# Mutating a nanobody against zebrafish Wdr83

The target was WD repeat domain-containing protein 83 (Wdr83) from Danio rerio: MAFPQPRPQAPQLPQHLWRTVDCQQGAVRAVRFNADGNYLLTCGSDKSLKLWSVSRGTLLKTYSGHGYEVLDADGSYDNSQLCSCSSDKTVILWDVASGQVTRKLRGHAGKVNCVQFNEEATVMLSGSIDGTVRCWDTRSRRMEPIQILDESQDGISSLKVSEHELLTGSVDGRVRRYDLRMGQLQVDYIGSPITCVCFSRDGQCTLSSSLDSTVRLLDKSTGEMLGEYSGHVNKGYKLDCCLTDKDTHVLSCSEDGHVYYWDLVEGSLTLKLPVGKAVVQSLSFHPTEPRLLTSMEGRVQVWGAEPEDAAENES

The starting binder was a nanobody (VHH): QVQLVETGGGLVQPGGSLRLSCTASGFTFSTYWMNWVRQAPGKGLEWLSGISSGGSYTSYADSVKGRFTISRDNAKNTLYLQMNSLQPDDTAVYFCARSEIYGDSHLGYFDYWGQGTQVTVSS

Folding the sequences together gives this model.
């Protein structure tokens, strides 16, 4: 056997601006990669949802049907459907190709802050400032939710679905993890309004951001805090956080116009990415590659790990 | 039609207390964050305090922290501000304001305002 000692390679972080998209949607409240990372969704304060090609930066389709701001959206794994949620208190299921509304789902008593398909796109899950999570059957003509989760004592700010688990963040300062098959609930008390939650890529940890300007990494099974990341500004906005494609770094939006990167293990600040002079409202990290979306006001930017010229030649 | 009506202002001596009320109608009060903002004579608007839709989270400007307490009663569609240890520089018109999510110094997020109630702190 040769003595292969693979040299550790420094993580590649998306810090090079590849593209700026002026979405013409008013403020972009959320930006999201689709499941394969080839498309992106923009949620406009002008009531529109737009679908774009990531590689080309071109508008593919506009989805109109919400009565107020679009606050979040998600694409199905097979790219056939979209879901979105809005200040109009509704969740909409869209057919991607036709642009038509398949279902417009009512029931939430206030604005709907977050929405996601489960992995198989058989269910949509929505979270609202009314403190409920609602589960909707995508295949049924029923207009009523399959299930309503009302454990939260204040609004739902964020949710994520992984396999059979649902992770929610609430203004009541709690992160809740539901086992949807077994009907079990685990609650982790953070103590400050949660603005975003997500799973680590390996599924062993949860990440939460909160209005105390702190992002926290917890062991999923024990609830033990494994990391705490601060230095950014998160005092009054529902800002996104995430992990990199390889779980090497923690990212957070900030009210100071930057995206902050911390080393996951050491907790040290690695990069303070200048996005602009306004609140960085939303971010999304590519599922498998070091590529980042940011939104600030009406502008979306795509960031890559190498200079734009080298990356764009790969299309 | 969204309406916010403040009451409870008036004249009070330094060191005194007042409780302001804001009655809301025309919308689902329990699904909105609510705020108090004031404007002293000849000054700009100053955000004072915010409270989450369910009431589980409150925040305060440094100028009033420890002296003012925000609260809400969602069953009565009413927002409150308990003001203690009032001083002459607390003299202002006090407004309640509705926000979409957050009550902070970002006044552009407040989409509806009450008419205001005058608070005067004088001996």
């Amino acid at each position: 056997m040769a003595f292969p000692q693979p040299r550790p390679q420094a993580p590649q972080l998306p810090q090079h601006l590849w593209r700026t998209v002026d979405c013409q949607q008013g403020a972009v409240r959320a930006v999201r990669f689709n499941a394969d990372g080839n498309y992106l969704l923009t949620c406009g304060s002008d009531k529109s949802l737009k679908l774009w090609s990531v590689s080309r930066g071109t508008l593919l389709k506009t989805y109109s049907g919400h009565g107020y701001e679009v606050l979040d959206a998600d694409g199905s794994y097979d790219n056939s459907q979209l879901c979105s949620c809005s200040s109009d208190k509704t969740v909409i299921l869209w057919d991607v190709a036709s642009g038509q509304v398949t279902r417009k789902l009512r029931g939430h008593a206030g604005k709907v802050n977050c929405v996601q398909f489960n992995e198989e796109a058989t269910v949509m899950l929505s979270g609202s400032i009314d403190g409920t999570v609602r589960c909707w059957d995508t295949r049924s003509r029923r207009m009523e939710p399959i299930q309503i989760l009302d454990e939260s004592q204040d609004g739902i700010s964020s949710l994520k679905v992984s396999e059979h688990e649902l992770l929610t963040g609430s203004v009541d300062g709690r992160v809740r993890r539901y086992d949807l098959r077994m009907g079990q609930l685990q609650v982790d008390y953070i103590g400050s309004p949660i603005t975003c939650v997500c799973f680590s890529r390996d599924g062993q940890c949860t990440l939460s951001s909160s209005l105390d300007s702190t992002v926290r990494l917890l062991d999923k099974s024990t609830g033990e805090m494994l990391g705490e990341y601060s230095g950014h500004v998160n005092k009054g906005y529902k800002l996104d956080c995430c992990l990199t494609d390889k779980d090497t770094h923690v990212l957070s939006c900030s009210e100071d116009g930057h995206v902050y990167y911390w080393d996951l293990v050491e907790g040290s600040l690695t990069l303070k990415l200048p996005v602009g002079k306004a609140v960085v409202q939303s971010l999304s990290f590519h599922p498998t590659e070091p590529r980042l979306l940011t939104s600030m006001e009406g502008r979306v930017q795509v960031w890559g790990a190498e200079p734009e010229d080298a990356a764009e030649n790969e299309s | 039609q969204v309406q916010l009506v403040e009451t409870g202002g008036g004249l009070v001596q330094p060191g005194g207390s007042l409780r302001l009320s804001c009655t809301a109608s025309g919308f689902t009060f329990s699904t909105y964050w609510m705020n108090w903002v004031r404007q002293a004579p000849g000054k700009g608007l100053e955000w004072l305090s915010g409270i989450s839709s369910g009431g589980s989270y409150t925040s305060y400007a440094d100028s009033v922290k420890g002296r003012f307490t925000i609260s809400r009663d969602n069953a009565k569609n009413t927002l409150y501000l308990q003001m203690n240890s009032l001083q002459p520089d607390d003299t202002a018109v006090y407004f309640c304001a509705r926000s979409e999510i957050y009550g902070d110094s970002h006044l552009g997020y407040f989409d509806y305002w009450g008419q205001g109630t005058q608070v005067t702190v004088s001996s």

Residues were numbered sequentially along each chain, not by an antibody scheme. The site lay mostly on target loops and met all three binding loops of the nanobody. In CDR1, Thr31 rested on target Ala109, Gly110 and Asp130, and Trp33 on target Val171. In CDR2, Ser52 through Ser56 hydrogen-bonded to target Asp154, while Tyr57 lay against target Pro193. CDR3 reached target Lys111, Tyr237 and Lys238.

All structures and outcomes came from computation, not from an assay. Each step mutated the incumbent, the best binder so far, and was judged against it.

## CDR1 and CDR3 near target Lys111

Step 1 changed threonine 31 to glutamate, glutamate 100 to glycine and isoleucine 101 to tryptophan. With these in place, the binder was predicted to underperform the incumbent.

Binder Glu31 left the threonine's patch for target Ile129 and Lys111, hydrogen-bonding to the lysine's backbone, while position 100 lost its own backbone bond to that lysine. The pose shifted, and binder Trp101 settled on target Val171, Leu211 and Lys238. The new packing may not have repaid what was lost, but no single mutation could be blamed. None was kept.

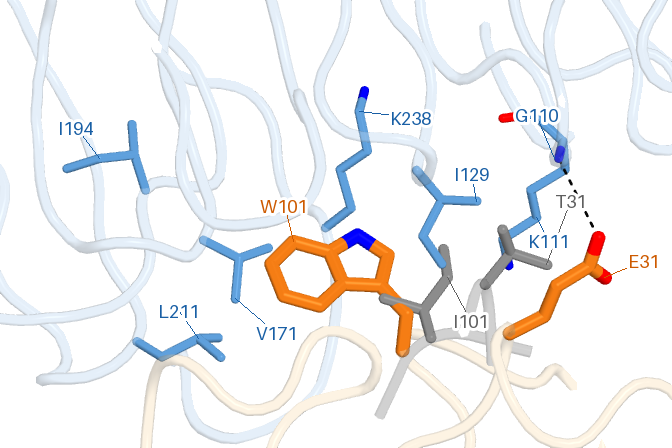
Threonine 31 to glutamate and isoleucine 101 to tryptophan, with old side chains gray, new ones orange, and target residues including Lys111, Ile129 and Val171 blue. The close-ups each come from a single predicted structure, whose polar contacts are dashed; only those that persist from model to model count as bonds in the text.

## CDR2 around target Pro193 and Asp154

Step 2 changed tyrosine 57 to lysine. Versus the incumbent, this variant was predicted to be a far weaker binder, and it was dropped.

The tyrosine had covered target Pro193, and aromatic rings pair well with proline. The lysine variant could not be placed reliably on the target, so its contacts were unknown. A flexible, charged chain was plausibly a poor substitute on this nonpolar surface.

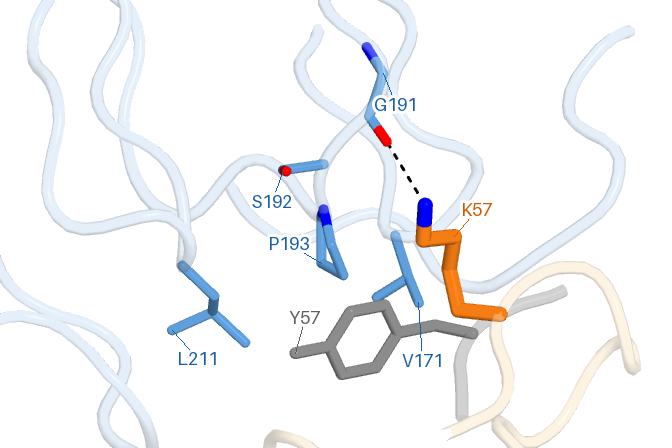
Tyrosine 57 to lysine, with target Val171, Ser192, Pro193 and Leu211.

Step 3 changed glycine 54 to threonine. The resulting binder was expected to hold the target far less avidly than the incumbent, and was discarded.

Binder Thr54 kept the backbone bond to target Asp154 and added hydrogen bonds to that residue and the backbone of target Gln153. However, the pose moved, and binder Thr31 came off its patch. Glycine may allow a close fit that a branched side chain disturbs, at a cost that extra local bonds cannot cover.

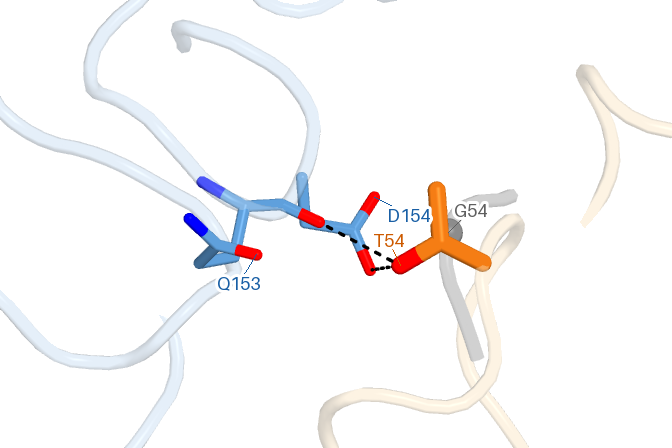
Glycine 54 to threonine, with target Gln153 and Asp154.

## CDR3 between target Lys111 and Lys238

Step 4 changed isoleucine 101 to tryptophan alone. With this mutation, the binder was predicted to slightly outbind the incumbent, and replaced it.

The isoleucine had only grazed target Lys111, and the tryptophan found no stable partner. Neighboring binder Tyr102 gained packing on target Val171, so the benefit may have been indirect. A mutation rejected within a group had helped a little on its own.

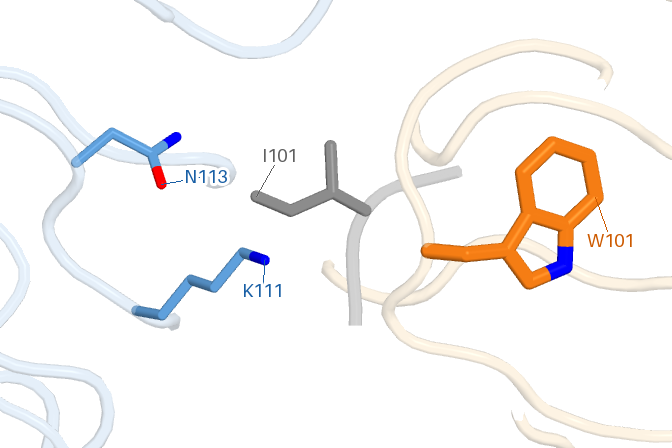
Isoleucine 101 to tryptophan, with target Lys111 and Asn113.

Step 5 changed glycine 103 to tryptophan, aspartate 104 to tyrosine and histidine 106 to proline. Versus the incumbent, the variant was modelled as about an equally good binder, and was not adopted.

Where glycine had only brushed the surface, binder Trp103 packed against target Ser157, Val171, Thr195, Leu211, Tyr237 and Lys238. Binder Tyr104 reached target Arg29, Leu71 and Gln281, and binder Pro106 met target Tyr237. The pose shifted, though, and binder Tyr102 lost its packing on target Val171 and Lys238. Gains and losses may have cancelled.

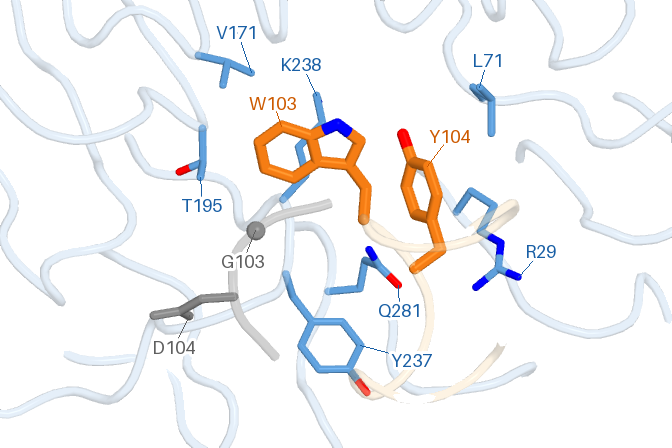
Glycine 103 to tryptophan and aspartate 104 to tyrosine, with the old binder overlaid on the new pose near target Arg29, Val171, Tyr237 and Gln281.

## CDR1 and CDR2 at target Ala109 and Gln153

Step 6 changed threonine 28 to isoleucine and serine 56 to threonine. This binder was expected to bind more avidly than the incumbent, and both mutations were carried forward.

Binder Ile28 packed on target Ala109, which the threonine had scarcely reached. Binder Thr56 preserved the serine's hydrogen bonds to target Asp154 and extended its packing to target Gln153. Both mutations added nonpolar surface, the second without giving up a hydroxyl, but their contributions were not separated here.

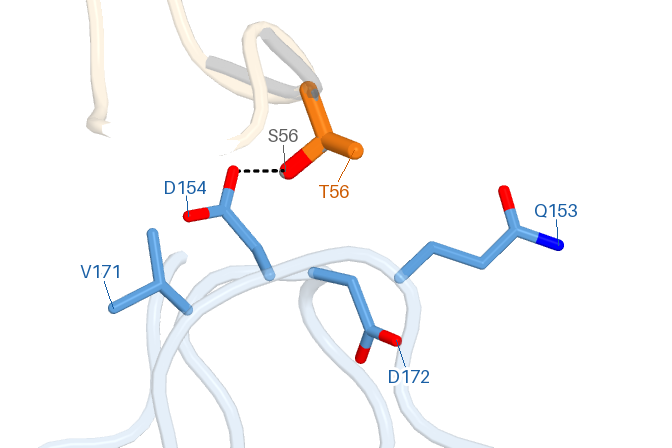
Serine 56 to threonine, with target Gln153, Asp154, Val171 and Asp172.

## CDR3 over target Val171

Step 7 changed tyrosine 102 to glutamate, glycine 103 to tryptophan and tyrosine 109 to serine. With all three in place, the binder was predicted to slightly outbind the incumbent, and succeeded it.

Binder Tyr102 had lain on target Ser157, Val171 and Lys238. Binder Trp103 took over that surface and also covered target Thr195, Leu211 and Tyr237, while binder Glu102 formed a salt bridge with target Lys111 and touched target Ile129. Binder position 109 had no lasting contact just before or after the change. The acid and the broad ring seemed to suit their partners, though the small gain belonged to the set.

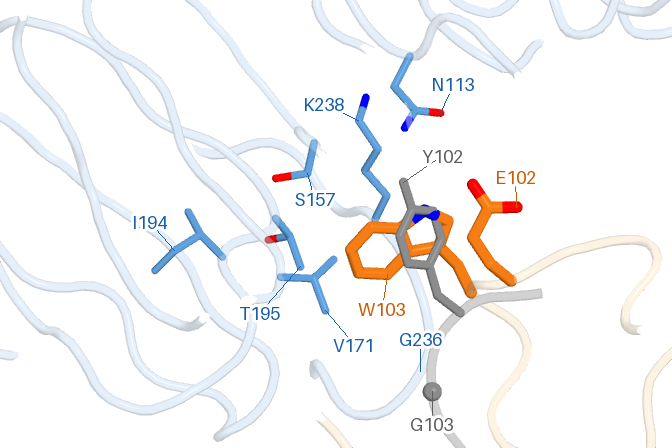
Tyrosine 102 to glutamate and glycine 103 to tryptophan, with the old binder overlaid on the new pose near target Ser157, Val171, Thr195 and Lys238.

## CDR2 beside target Asp154

Step 8 changed serine 52 to lysine. Versus the incumbent, the variant was computed to be the weaker binder by far, and was rejected.

The serine had hydrogen-bonded to target Asp154, and no trustworthy pose emerged with lysine. Although a positive charge looks attractive beside aspartate, the long side chain probably could not fit among the small residues surrounding it.

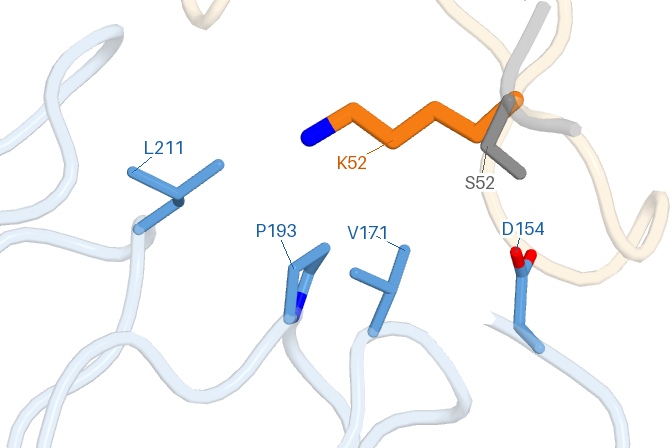
Serine 52 to lysine, with target Asp154, Val171, Pro193 and Leu211.

## The flanks of the CDR3 contact

Step 9 changed serine 105 to methionine and histidine 106 to phenylalanine. This binder was expected to bind about as avidly as the incumbent, which stayed.

Neither position engaged the target steadily, before or after, so the added hydrophobic surface apparently went unused. Elsewhere, binder Trp101 gained contact with target Arg29, and binder Glu102 lost its salt bridge.

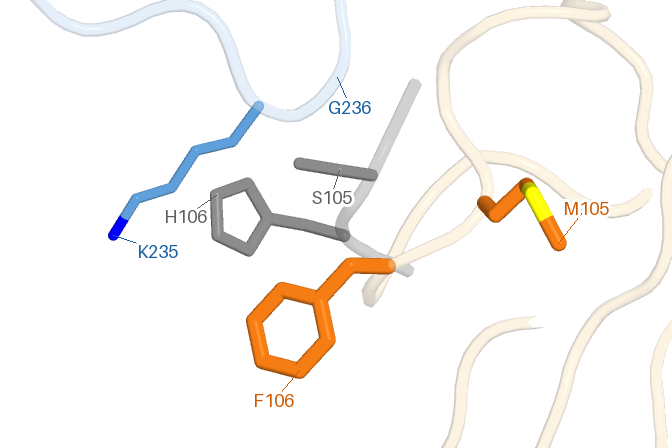
Serine 105 to methionine and histidine 106 to phenylalanine, with target Lys235 and Gly236.

Step 10 changed tryptophan 101 to aspartate. With aspartate in place, the binder was predicted to outbind the incumbent, and took its place.

Since step 7, the tryptophan had leaned on target Glu69, whereas the aspartate only skimmed target Lys111. These contacts did not explain the gain. Negative charge near the lysine may have helped, but tryptophan had earlier edged out isoleucine, so charge was unlikely to be the only influence here.

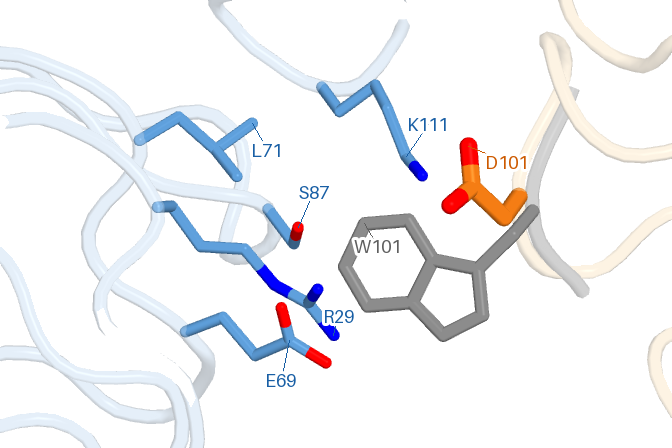
Tryptophan 101 to aspartate, with target Arg29, Glu69 and Lys111.

## The rims near target Ala109 and Gly236

Step 11 changed serine 30 to arginine and aspartate 104 to glutamate. Versus the incumbent, the variant was predicted to be about as good a binder, and was set aside.

Binder Arg30, unlike the serine, hydrogen-bonded to the backbone of target Asp130. Binder Glu104 and Ser105 made backbone bonds with target Gly236, but binder Trp103 lost its packing on target Thr195, Leu211 and Tyr237. This looked like an even trade of packing for hydrogen bonds.

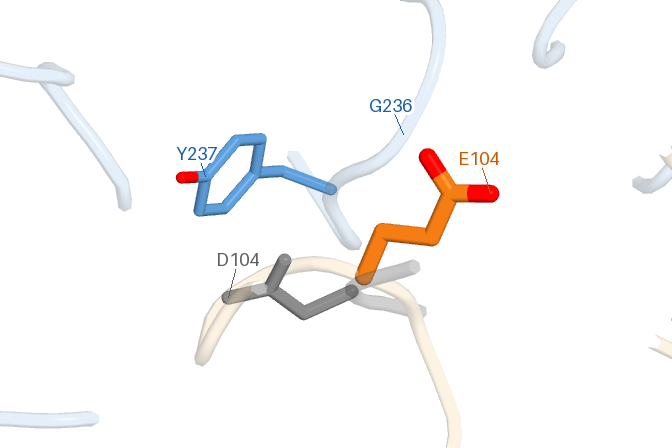
Aspartate 104 to glutamate, with target Gly236 and Tyr237.

Step 12 changed isoleucine 28 to valine. The binder was expected to hold the target about as avidly as the incumbent, so isoleucine remained.

The shorter side chain hardly reached target Ala109, suggesting that close packing there contributed little.

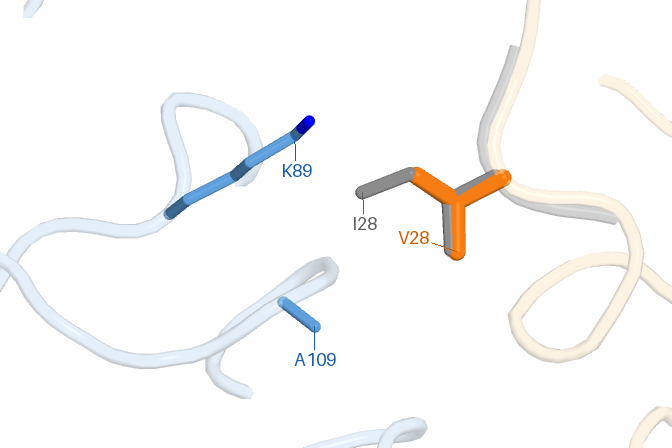
Isoleucine 28 to valine, with target Lys89 and Ala109.

Step 13 changed serine 105 to methionine alone. With this mutation, the binder was computed to roughly match the incumbent, which was retained.

Like serine, methionine made no persistent contact. Binder Trp103 picked up target Pro193, without evident benefit.

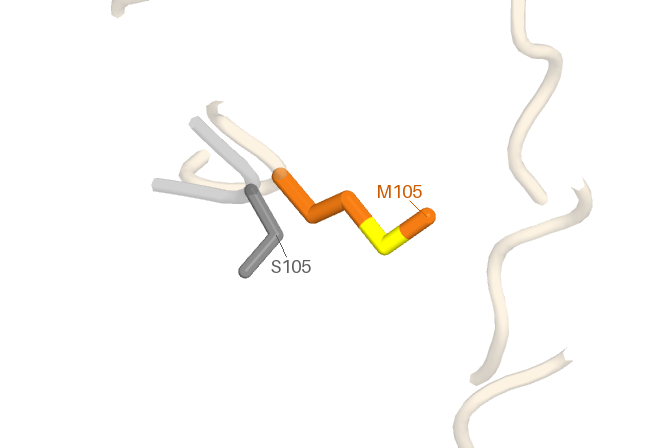
Serine 105 to methionine, with no target residue near enough to be drawn.

Step 14 changed isoleucine 28 to threonine, glutamate 100 to proline and serine 105 to leucine. Versus the incumbent, the variant was modelled as a comparable binder, and was not kept.

Binder Thr28 only grazed target Ala109, binder Pro100 touched target Lys111 as lightly as glutamate had, and binder Leu105 stayed unengaged. Together with step 12, this hinted that binder Thr56 had mattered more in step 6, although it was never tested alone.

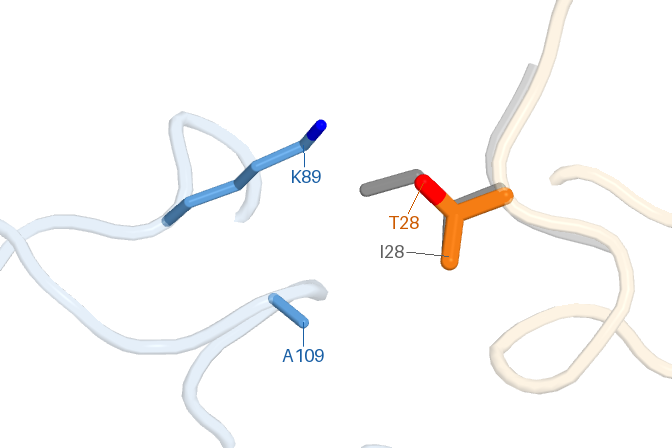
Isoleucine 28 to threonine, with target Lys89 and Ala109.

Step 15 changed serine 30 to arginine alone. This binder was expected to bind about as avidly as the incumbent, and was not adopted.

The serine had no steady partner, and the arginine merely brushed target Ala109 and Asp130. Binder Glu100 gained a hydrogen bond to target Tyr68, while binder Trp103 exchanged target Thr195 for Gly236, apparently to no net effect.

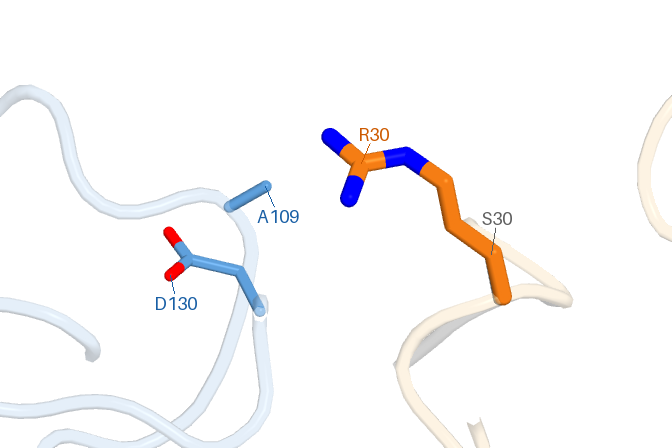
Serine 30 to arginine, with target Ala109 and Asp130.

## The whole interface

The best design came from step 10 and was predicted to bind far better than the start, with a confidently modelled interface. It carried Ile28, Thr56, Asp101, Glu102, Trp103 and Ser109.

Its sequence was: QVQLVETGGGLVQPGGSLRLSCTASGFIFSTYWMNWVRQAPGKGLEWLSGISSGGTYTSYADSVKGRFTISRDNAKNTLYLQMNSLQPDDTAVYFCARSEDEWDSHLGSFDYWGQGTQVTVSS

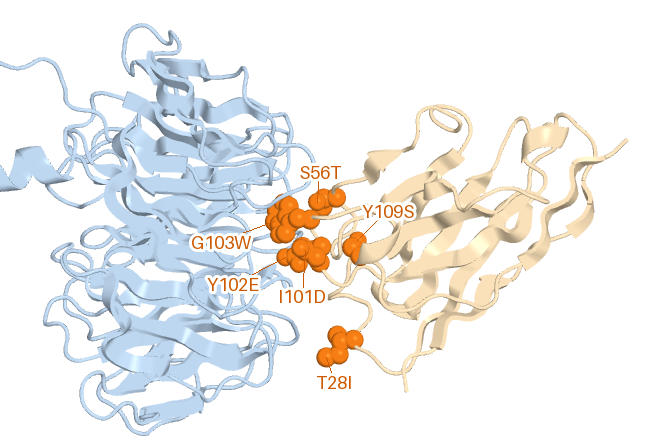
The final complex, with the target pale blue, the binder pale orange and side chains that differ from the start as orange spheres.

The predictions favored a compact CDR2 around target Asp154, with serines at binder positions 52 and 53, glycines at 54 and 55, and a small hydroxyl residue such as threonine at 56. They favored aromatic rings on the nonpolar surface around target Val171, Pro193 and Leu211, supplied by binder Trp33, Tyr57 and Trp103. The best design also placed acidic residues at binder positions 101 and 102, near target Lys111, and kept binder Thr31 on target Ala109, Gly110 and Asp130. Support for binder positions 33, 53 and 55 came from contacts alone, and positions 31, 56, 102 and 103 were changed only in groups.

The predictions went strongly against lysine at binder position 52 or 57 and threonine at 54. Changes tried at binder positions 30 and 104 to 106, and trimming at 28, made little difference, and added contacts brought no clear predicted gain when the pose shifted and established packing was lost.